Minibinder variants against a DUF4391 domain-containing protein

The target was a DUF4391 domain-containing protein from Actinomycetota.

Target sequence: MMLGLPSTTEVDRRLPKEAFYGNLKLNRKTKGQFVSQVERIVIANSIKTTTANVLDGENVHEILIMEIASKGEPVSDAVLLAIEQANQHSMVFVCKEGEAQRLVIHRQGTHSAPSLEKLVMRGPTLDDVWDSFCAQIVFGTMDGSDVDTRINQTKRRTDLEAEIEKLDAACRTTEQINRKNELFAQLKAKKLELRSIDDSGRGN

Starting binder sequence: MEEYLRALIRALQRLRARFGPSDAAIRLLINLIIDFARQMIREIEEAGGDTEAQRARRREQMRFIRQMLQVLRELLIERANE

A model of the two together, with the target as the first chain:
Amino acid sequence: MMLGLPSTTEVDRRLPKEAFYGNLKLNRKTKGQFVSQVERIVIANSIKTTTANVLDGENVHEILIMEIASKGEPVSDAVLLAIEQANQHSMVFVCKEGEAQRLVIHRQGTHSAPSLEKLVMRGPTLDDVWDSFCAQIVFGTMDGSDVDTRINQTKRRTDLEAEIEKLDAACRTTEQINRKNELFAQLKAKKLELRSIDDSGRGN
Amino acid sequence: MEEYLRALIRALQRLRARFGPSDAAIRLLINLIIDFARQMIREIEEAGGDTEAQRARRREQMRFIRQMLQVLRELLIERANE
Repeated sequence: MMLGLPSTTEVDRRLPKEAFYGNLKLNRKTKGQFVSQVERIVIANSIKTTTANVLDGENVHEILIMEIASKGEPVSDAVLLAIEQANQHSMVFVCKEGEAQRLVIHRQGTHSAPSLEKLVMRGPTLDDVWDSFCAQIVFGTMDGSDVDTRINQTKRRTDLEAEIEKLDAACRTTEQINRKNELFAQLKAKKLELRSIDDSGRGN
Repeated sequence: MEEYLRALIRALQRLRARFGPSDAAIRLLINLIIDFARQMIREIEEAGGDTEAQRARRREQMRFIRQMLQVLRELLIERANE
């Protein structure tokens, strides 16, 4: 029972990796990554209305758990994206890289979590289950509400914090007063935007 | 060989049309087989010859297709038993 998922969702079918990198849509770099990084690709679980106690989603109709065993190097995200794009389905990748395991999903960018003992199916629909899986991997919580908005705000917050740190360092080292004042104005504007994002999270 | 691959592609396209988005694993495998077969056809047309090395490559490629078709068959049987 991988990730604590119902045994009725188990598929456990190995796919020959050559099927993926024989595809002309992949550039040479990605094909090389398949050859050098991937040992095994397995469809581990299929979560849908006939395999689990869930209702069909408006957008999500099946969630696949894809087990990817590496040859020893970490599996590149380009390889995972290629597998996912071939079918445009909601996929959770379980990457087994030596002794380490990580979960990877693609939703508003690439997100990974270290080993999780279980993914909790929180319904009632497949849309809700997928949102909750994403939230468990991205945030460590089963609450899948507004997950796209929450991801985008986290990204913007991280970017703003990096910009603020860079501007603060520039302000400390700049000696010309006109330039220093310009940098202070930029710094103040970025700090205000960051506070606005923090207030939005609380003002819900 | 080429005629067989084209017939296989057409058959898989018709099969794929019988499945909706809730059959993603089945549709994924069908798409992979179609893409692989299309690549084989391109290689056959580009080769312009029939050397022993080319025949060996075609046998290897056909083994991969048969392997993928077996996985597809297993998924179809499981679906029928749901």

All structures and all effects of the edits described here were predicted by computation, not measured.

Round 1. L28V, in the binder's second helix, reduced predicted binding relative to the starting design. Leu28 had rested against target Asn87 and shared a backbone hydrogen bond with it, whereas the valine could not be placed reliably. A shorter, beta-branched side chain may fit this spot less well, though the uncertain placement left that unsettled. The starting sequence remained the best design so far.

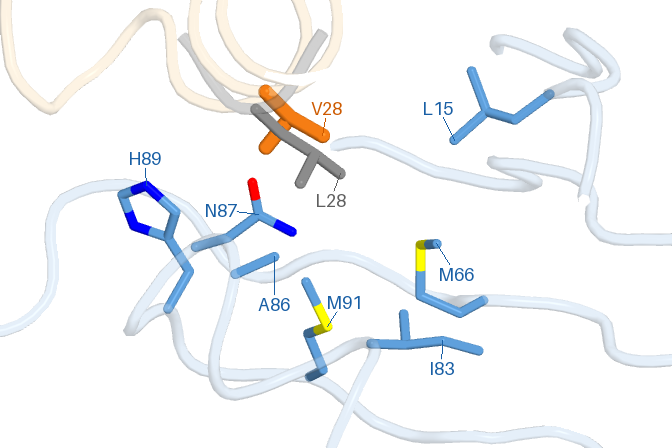
The L28V edit, with the old side chain in gray, the new one in orange and target residues, including Ile83, Ala86 and Asn87, in blue. These views use one predicted model apiece and draw its polar contacts as dashes; the text follows the consensus of the predictions, so the two can differ.

Round 2. With M68I, in the third helix, predicted binding was essentially unchanged. Isoleucine lay against target Pro16 and Ala19 just as methionine had, and binder Leu29 picked up a contact with target Leu15. This small nonpolar patch appeared to accept either of two similarly sized hydrophobic side chains. The edit was not carried forward.

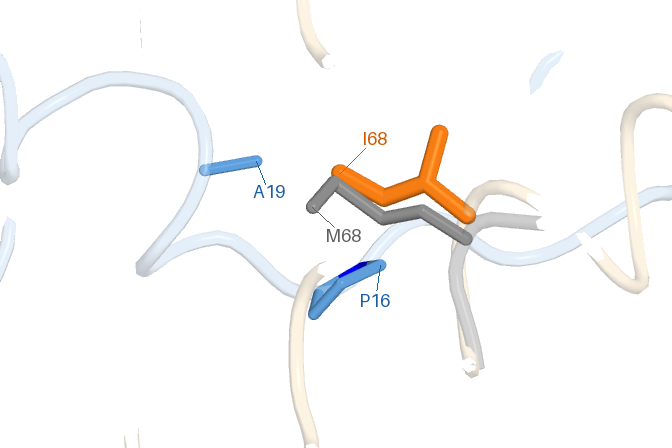
The M68I edit beside target Pro16 and Ala19.

Round 3. Q67M, also in the third helix, left predicted binding about the same. Gln67 had only grazed target Pro16, while methionine settled against it. Binder Phe64 also gained contacts with target Pro16 and Ala19, and binder Leu75 with target Arg13. The extra packing brought no evident benefit, so Gln67 stayed.

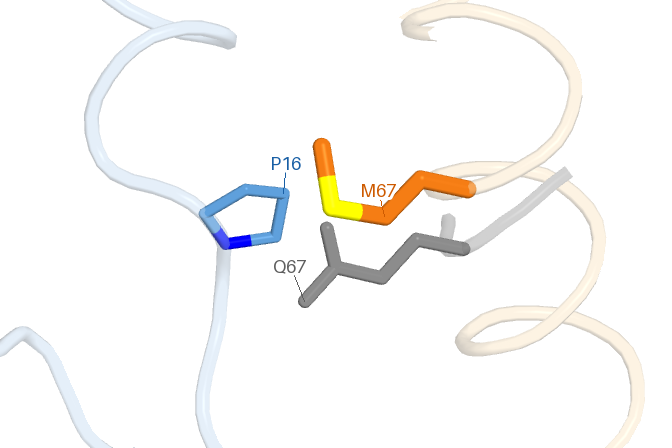
The Q67M edit with target Pro16.

Round 4. E78M, near the end of the third helix, greatly improved predicted binding. Glu78 had formed a salt bridge with target Arg13, and methionine exchanged it for packing against target Val11. Elsewhere, binder Gln39 came into contact with target Asn23, and binder Glu82 with target Thr51. A flexible nonpolar side chain suits a valine surface, and the lost bridge may have been dispensable because binder Glu74 already paired with the same arginine. This variant became the best design so far.

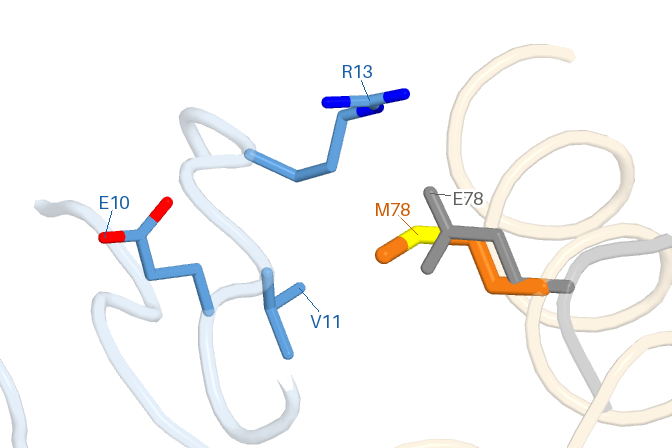
The E78M edit among target Glu10, Val11 and Arg13.

Round 5. Predicted binding fell when M78D was made in that new design. Aspartate restored a salt bridge to target Arg13 but gave up the contact with target Val11, and a new contact between binder Leu75 and the arginine did not compensate. Both acidic residues had now fared worse than methionine, suggesting that nonpolar packing was worth more here than a charge pair. Met78 was retained.

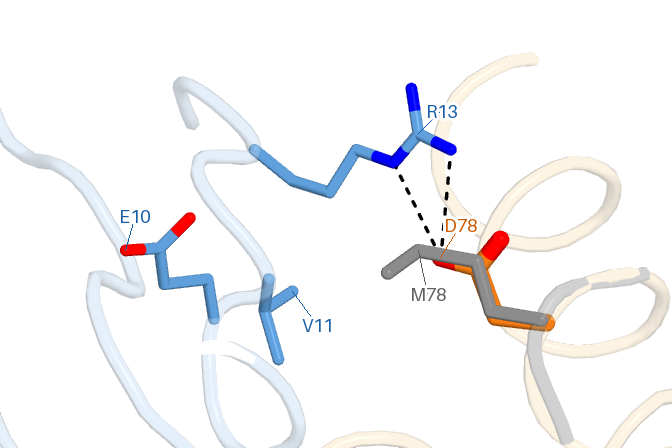
The M78D edit, shown with target Glu10, Val11 and Arg13.

Round 6. L32K, in the second helix, sharply reduced predicted binding. Leu32 had nestled against target Ala19 and Phe20, but lysine hardly engaged either, and the binder shifted on the target. The likely cause was the cost of putting a charged group on a hydrophobic surface, where it would lose water without gaining a partner. The edit was dropped.

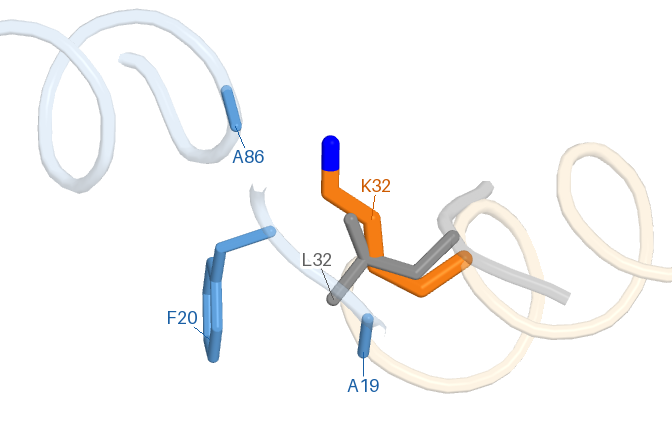
The L32K edit near target Ala19, Phe20 and Ala86.

Round 7. Q39L, farther along the second helix, made no appreciable difference to predicted binding. Glutamine had lain against target Asn23 and Leu24, whereas leucine met target Gly22. Moving the contact along this short stretch seemed an even trade, with no reward for a more hydrophobic side chain. The best design so far kept Gln39.

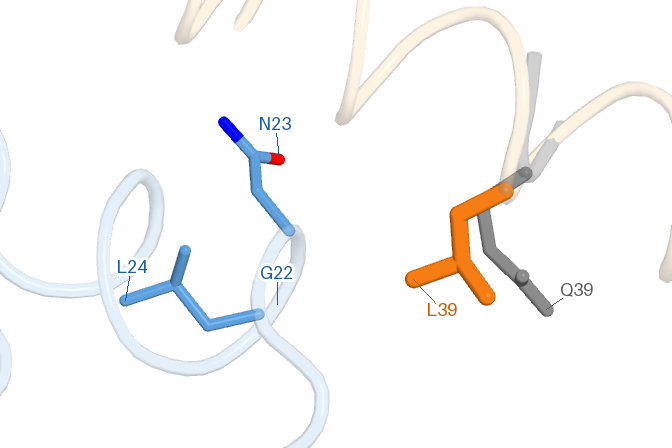
The Q39L edit alongside target Gly22, Asn23 and Leu24.

Round 8. V71K, in the third helix, brought a large reduction in predicted binding. Val71 had only light contact with target Arg13, Arg14 and Leu15, and lysine merely brushed Arg14. Binder Ala25 lost its backbone hydrogen bond to target Glu62, while binder Met68 and Glu82 lost their packing against target Pro16 and Thr50, respectively. A new backbone hydrogen bond from binder Ala24 to target Asn87, and new contacts from binder Leu75 and Met78 to target Arg13, did not offset this. A long, positive side chain beside two arginines may have unsettled the wider interface. Val71 was kept.

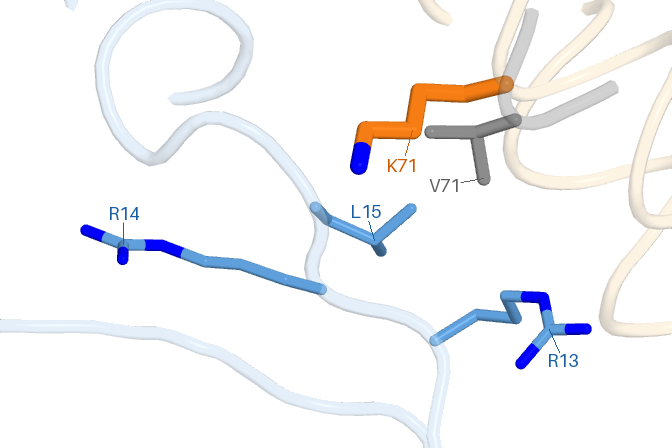
The V71K edit with target Arg13, Arg14 and Leu15.

Round 9. Predicted binding was also greatly reduced by D23Y, in the loop before the second helix. Asp23 had made a salt bridge with target Lys48, while tyrosine only skimmed target Lys48 and Glu62. Binder Glu82 lost its own bridge to that lysine too, along with its contact with target Thr51. Losing both charge pairs probably contributed, and the bulky ring may also have been hard to accommodate. The edit was discarded.

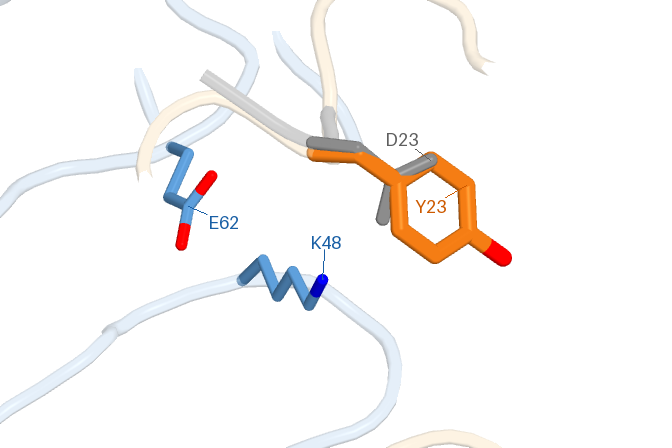
The D23Y edit next to target Lys48 and Glu62.

Round 10. L32M reduced predicted binding. Methionine still packed against target Ala19 and Phe20, as leucine had, and the only contact lost was between binder Gln39 and target Asn23. The contacts therefore explained little. Taken with the larger penalty for lysine, the result suggested that this position favored both hydrophobicity and the compact, branched shape of leucine, which stayed in place.

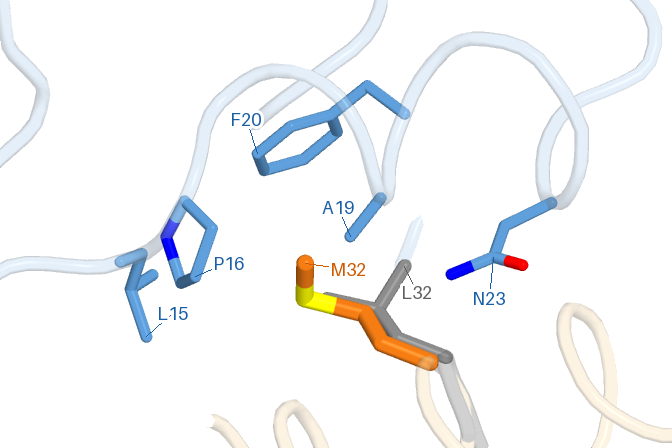
The L32M edit amid target Leu15, Pro16, Ala19, Phe20 and Asn23.

Round 11. E74D, in the third helix, improved predicted binding. Like glutamate, aspartate lay against target Arg13 and formed a salt bridge with it. Binder Met78 now reached that arginine as well, while binder Gln39 lost touch with target Asn23. The shorter acid may have held the arginine where the methionine could pack along it, although the contacts of position 74 itself showed no difference. The variant carrying E74D+E78M became the best design so far.

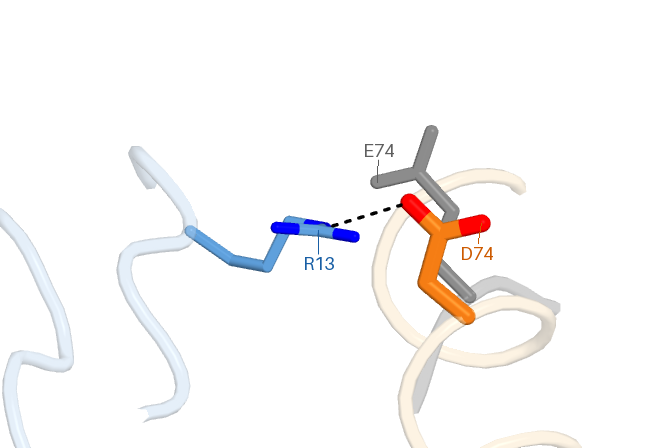
The E74D edit and target Arg13.

Round 12. After N31D, in the second helix, predicted binding stayed roughly level. Asn31 had been in marginal contact with target Ala86, and aspartate found no consistent partner. Binder Asp35 gained a salt bridge with target Lys25, and binder Gln39 regained its contact with target Asn23, without a clear net effect. Position 31 appeared peripheral, and the edit was not adopted.

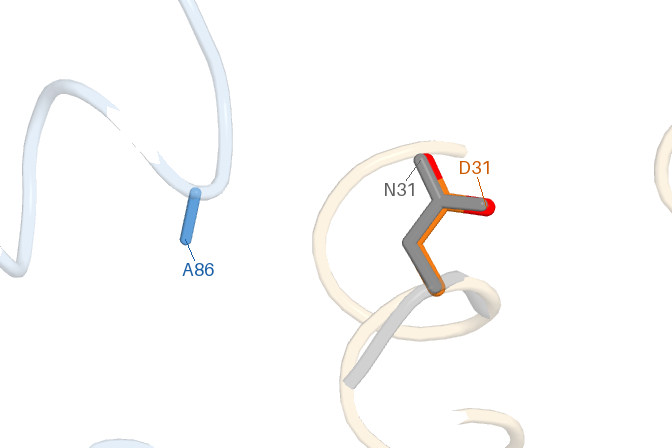
The N31D edit, drawn with target Ala86.

Round 13. M68W lowered predicted binding. Tryptophan preserved the methionine's contacts with target Pro16 and Ala19 and extended to target Glu18, so lost packing was not the explanation. Since isoleucine had been tolerated here, the large, rigid ring was plausibly too bulky for a site suited to medium-sized side chains. Met68 remained.

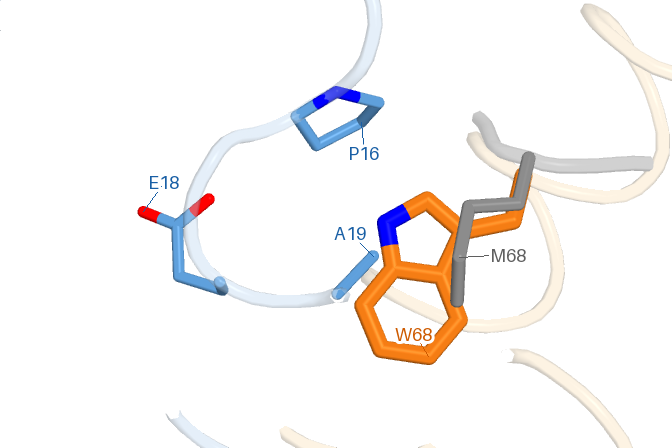
The M68W edit beside target Pro16, Glu18 and Ala19.

Round 14. Predicted binding was effectively unchanged by S22G, in the loop before the second helix. Serine had made only glancing contact with target Lys48, Asp56, His61 and Glu62, and glycine did likewise with all but Asp56. The serine side chain seemed to contribute little, but removing it offered no advantage, and the edit was set aside.

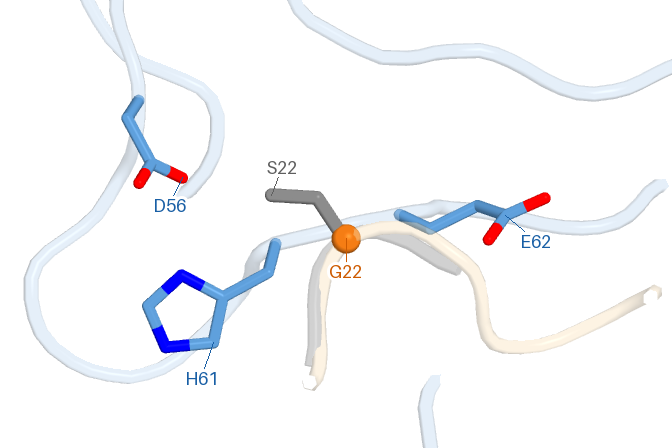
The S22G edit near target Asp56, His61 and Glu62.

Round 15. F64Y, in the third helix, gave an improvement in predicted binding. Phe64 had leaned against target Glu18, and tyrosine kept that packing while adding a hydrogen bond to the same residue. Binder Gln39 meanwhile moved its contact from target Leu24 to Gly22. The added hydroxyl was the likely source of the gain, since it can donate to a carboxylate without sacrificing the ring's contact. The edit was carried forward into the best design so far.

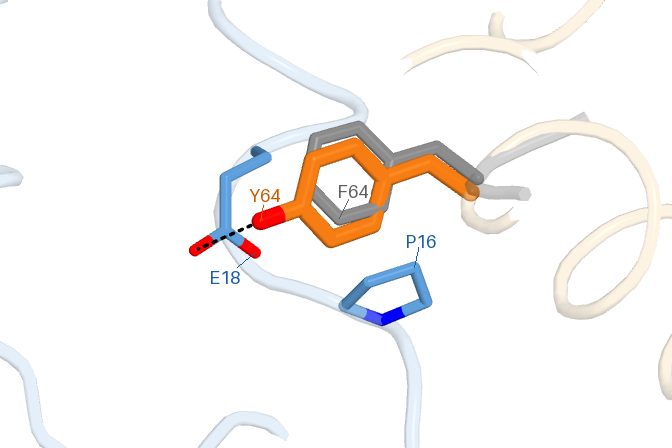
The F64Y edit with target Pro16 and Glu18.

Round 16. N31H left predicted binding much as it was. Asn31 had no stable target contact in this design, whereas histidine packed against target Ala86. At the same time, binder Asp23 lost its salt bridge with target Lys48. The two changes may have canceled, or neither may have mattered much alone, which cautioned against blaming that one bridge for the whole D23Y penalty. The edit was not kept.

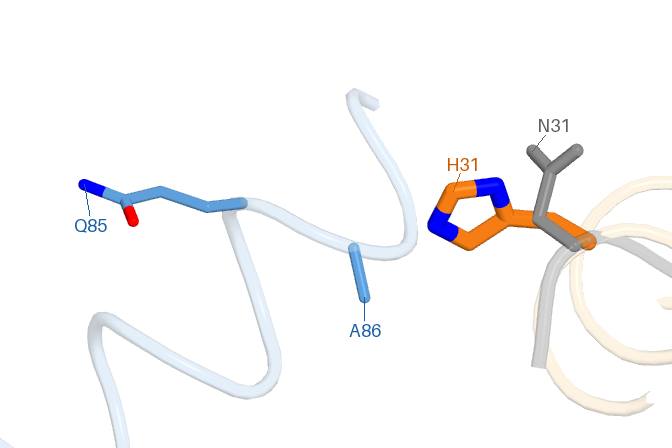
The N31H edit alongside target Gln85 and Ala86.

The best design overall was that of round 15, carrying F64Y+E74D+E78M. Its predicted binding was greatly improved over the start, and its interface was modelled with confidence.

Final binder sequence: MEEYLRALIRALQRLRARFGPSDAAIRLLINLIIDFARQMIREIEEAGGDTEAQRARRREQMRYIRQMLQVLRDLLIMRANE

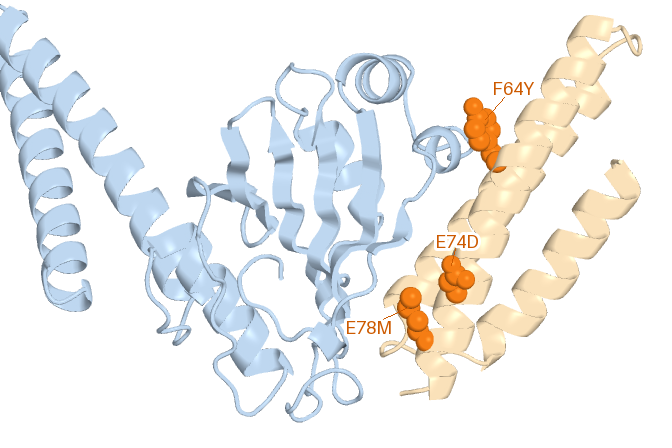
The whole final complex, with the target in pale blue, the binder in pale orange and the side chains that differ from the start as orange spheres.

The predictions favored a binder that laid well-fitted nonpolar side chains along the target from Val11 to Phe20. On the binder, that meant leucine at position 32 against target Ala19 and Phe20, methionine or isoleucine at 68 against target Pro16 and Ala19, and a small, uncharged valine at 71 against target Leu15. The largest gain came from methionine at binder position 78, covering target Val11.

Around this surface, the predictions favored specific polar partners: a short acid at binder position 74 for target Arg13, and a tyrosine at 64 to both pack against and hydrogen bond with target Glu18. Binder Asp23 and Glu82 paired with target Lys48, while binder Ser22 and Ala24 made backbone hydrogen bonds with target Lys48 and Glu62, respectively. Binder positions 22, 31, 39 and 67 were indifferent to the edits tried, even where contacts were added.

The edits most strongly disfavored in the predictions were lysine at binder position 32 or 71 and tyrosine in place of Asp23, along with leaving glutamate at 78. Aspartate at 78, tryptophan at 68, and even the conservative replacement of Leu28 by valine or Leu32 by methionine were also best avoided, suggesting that this target selected for side-chain size and shape as well as hydrophobicity.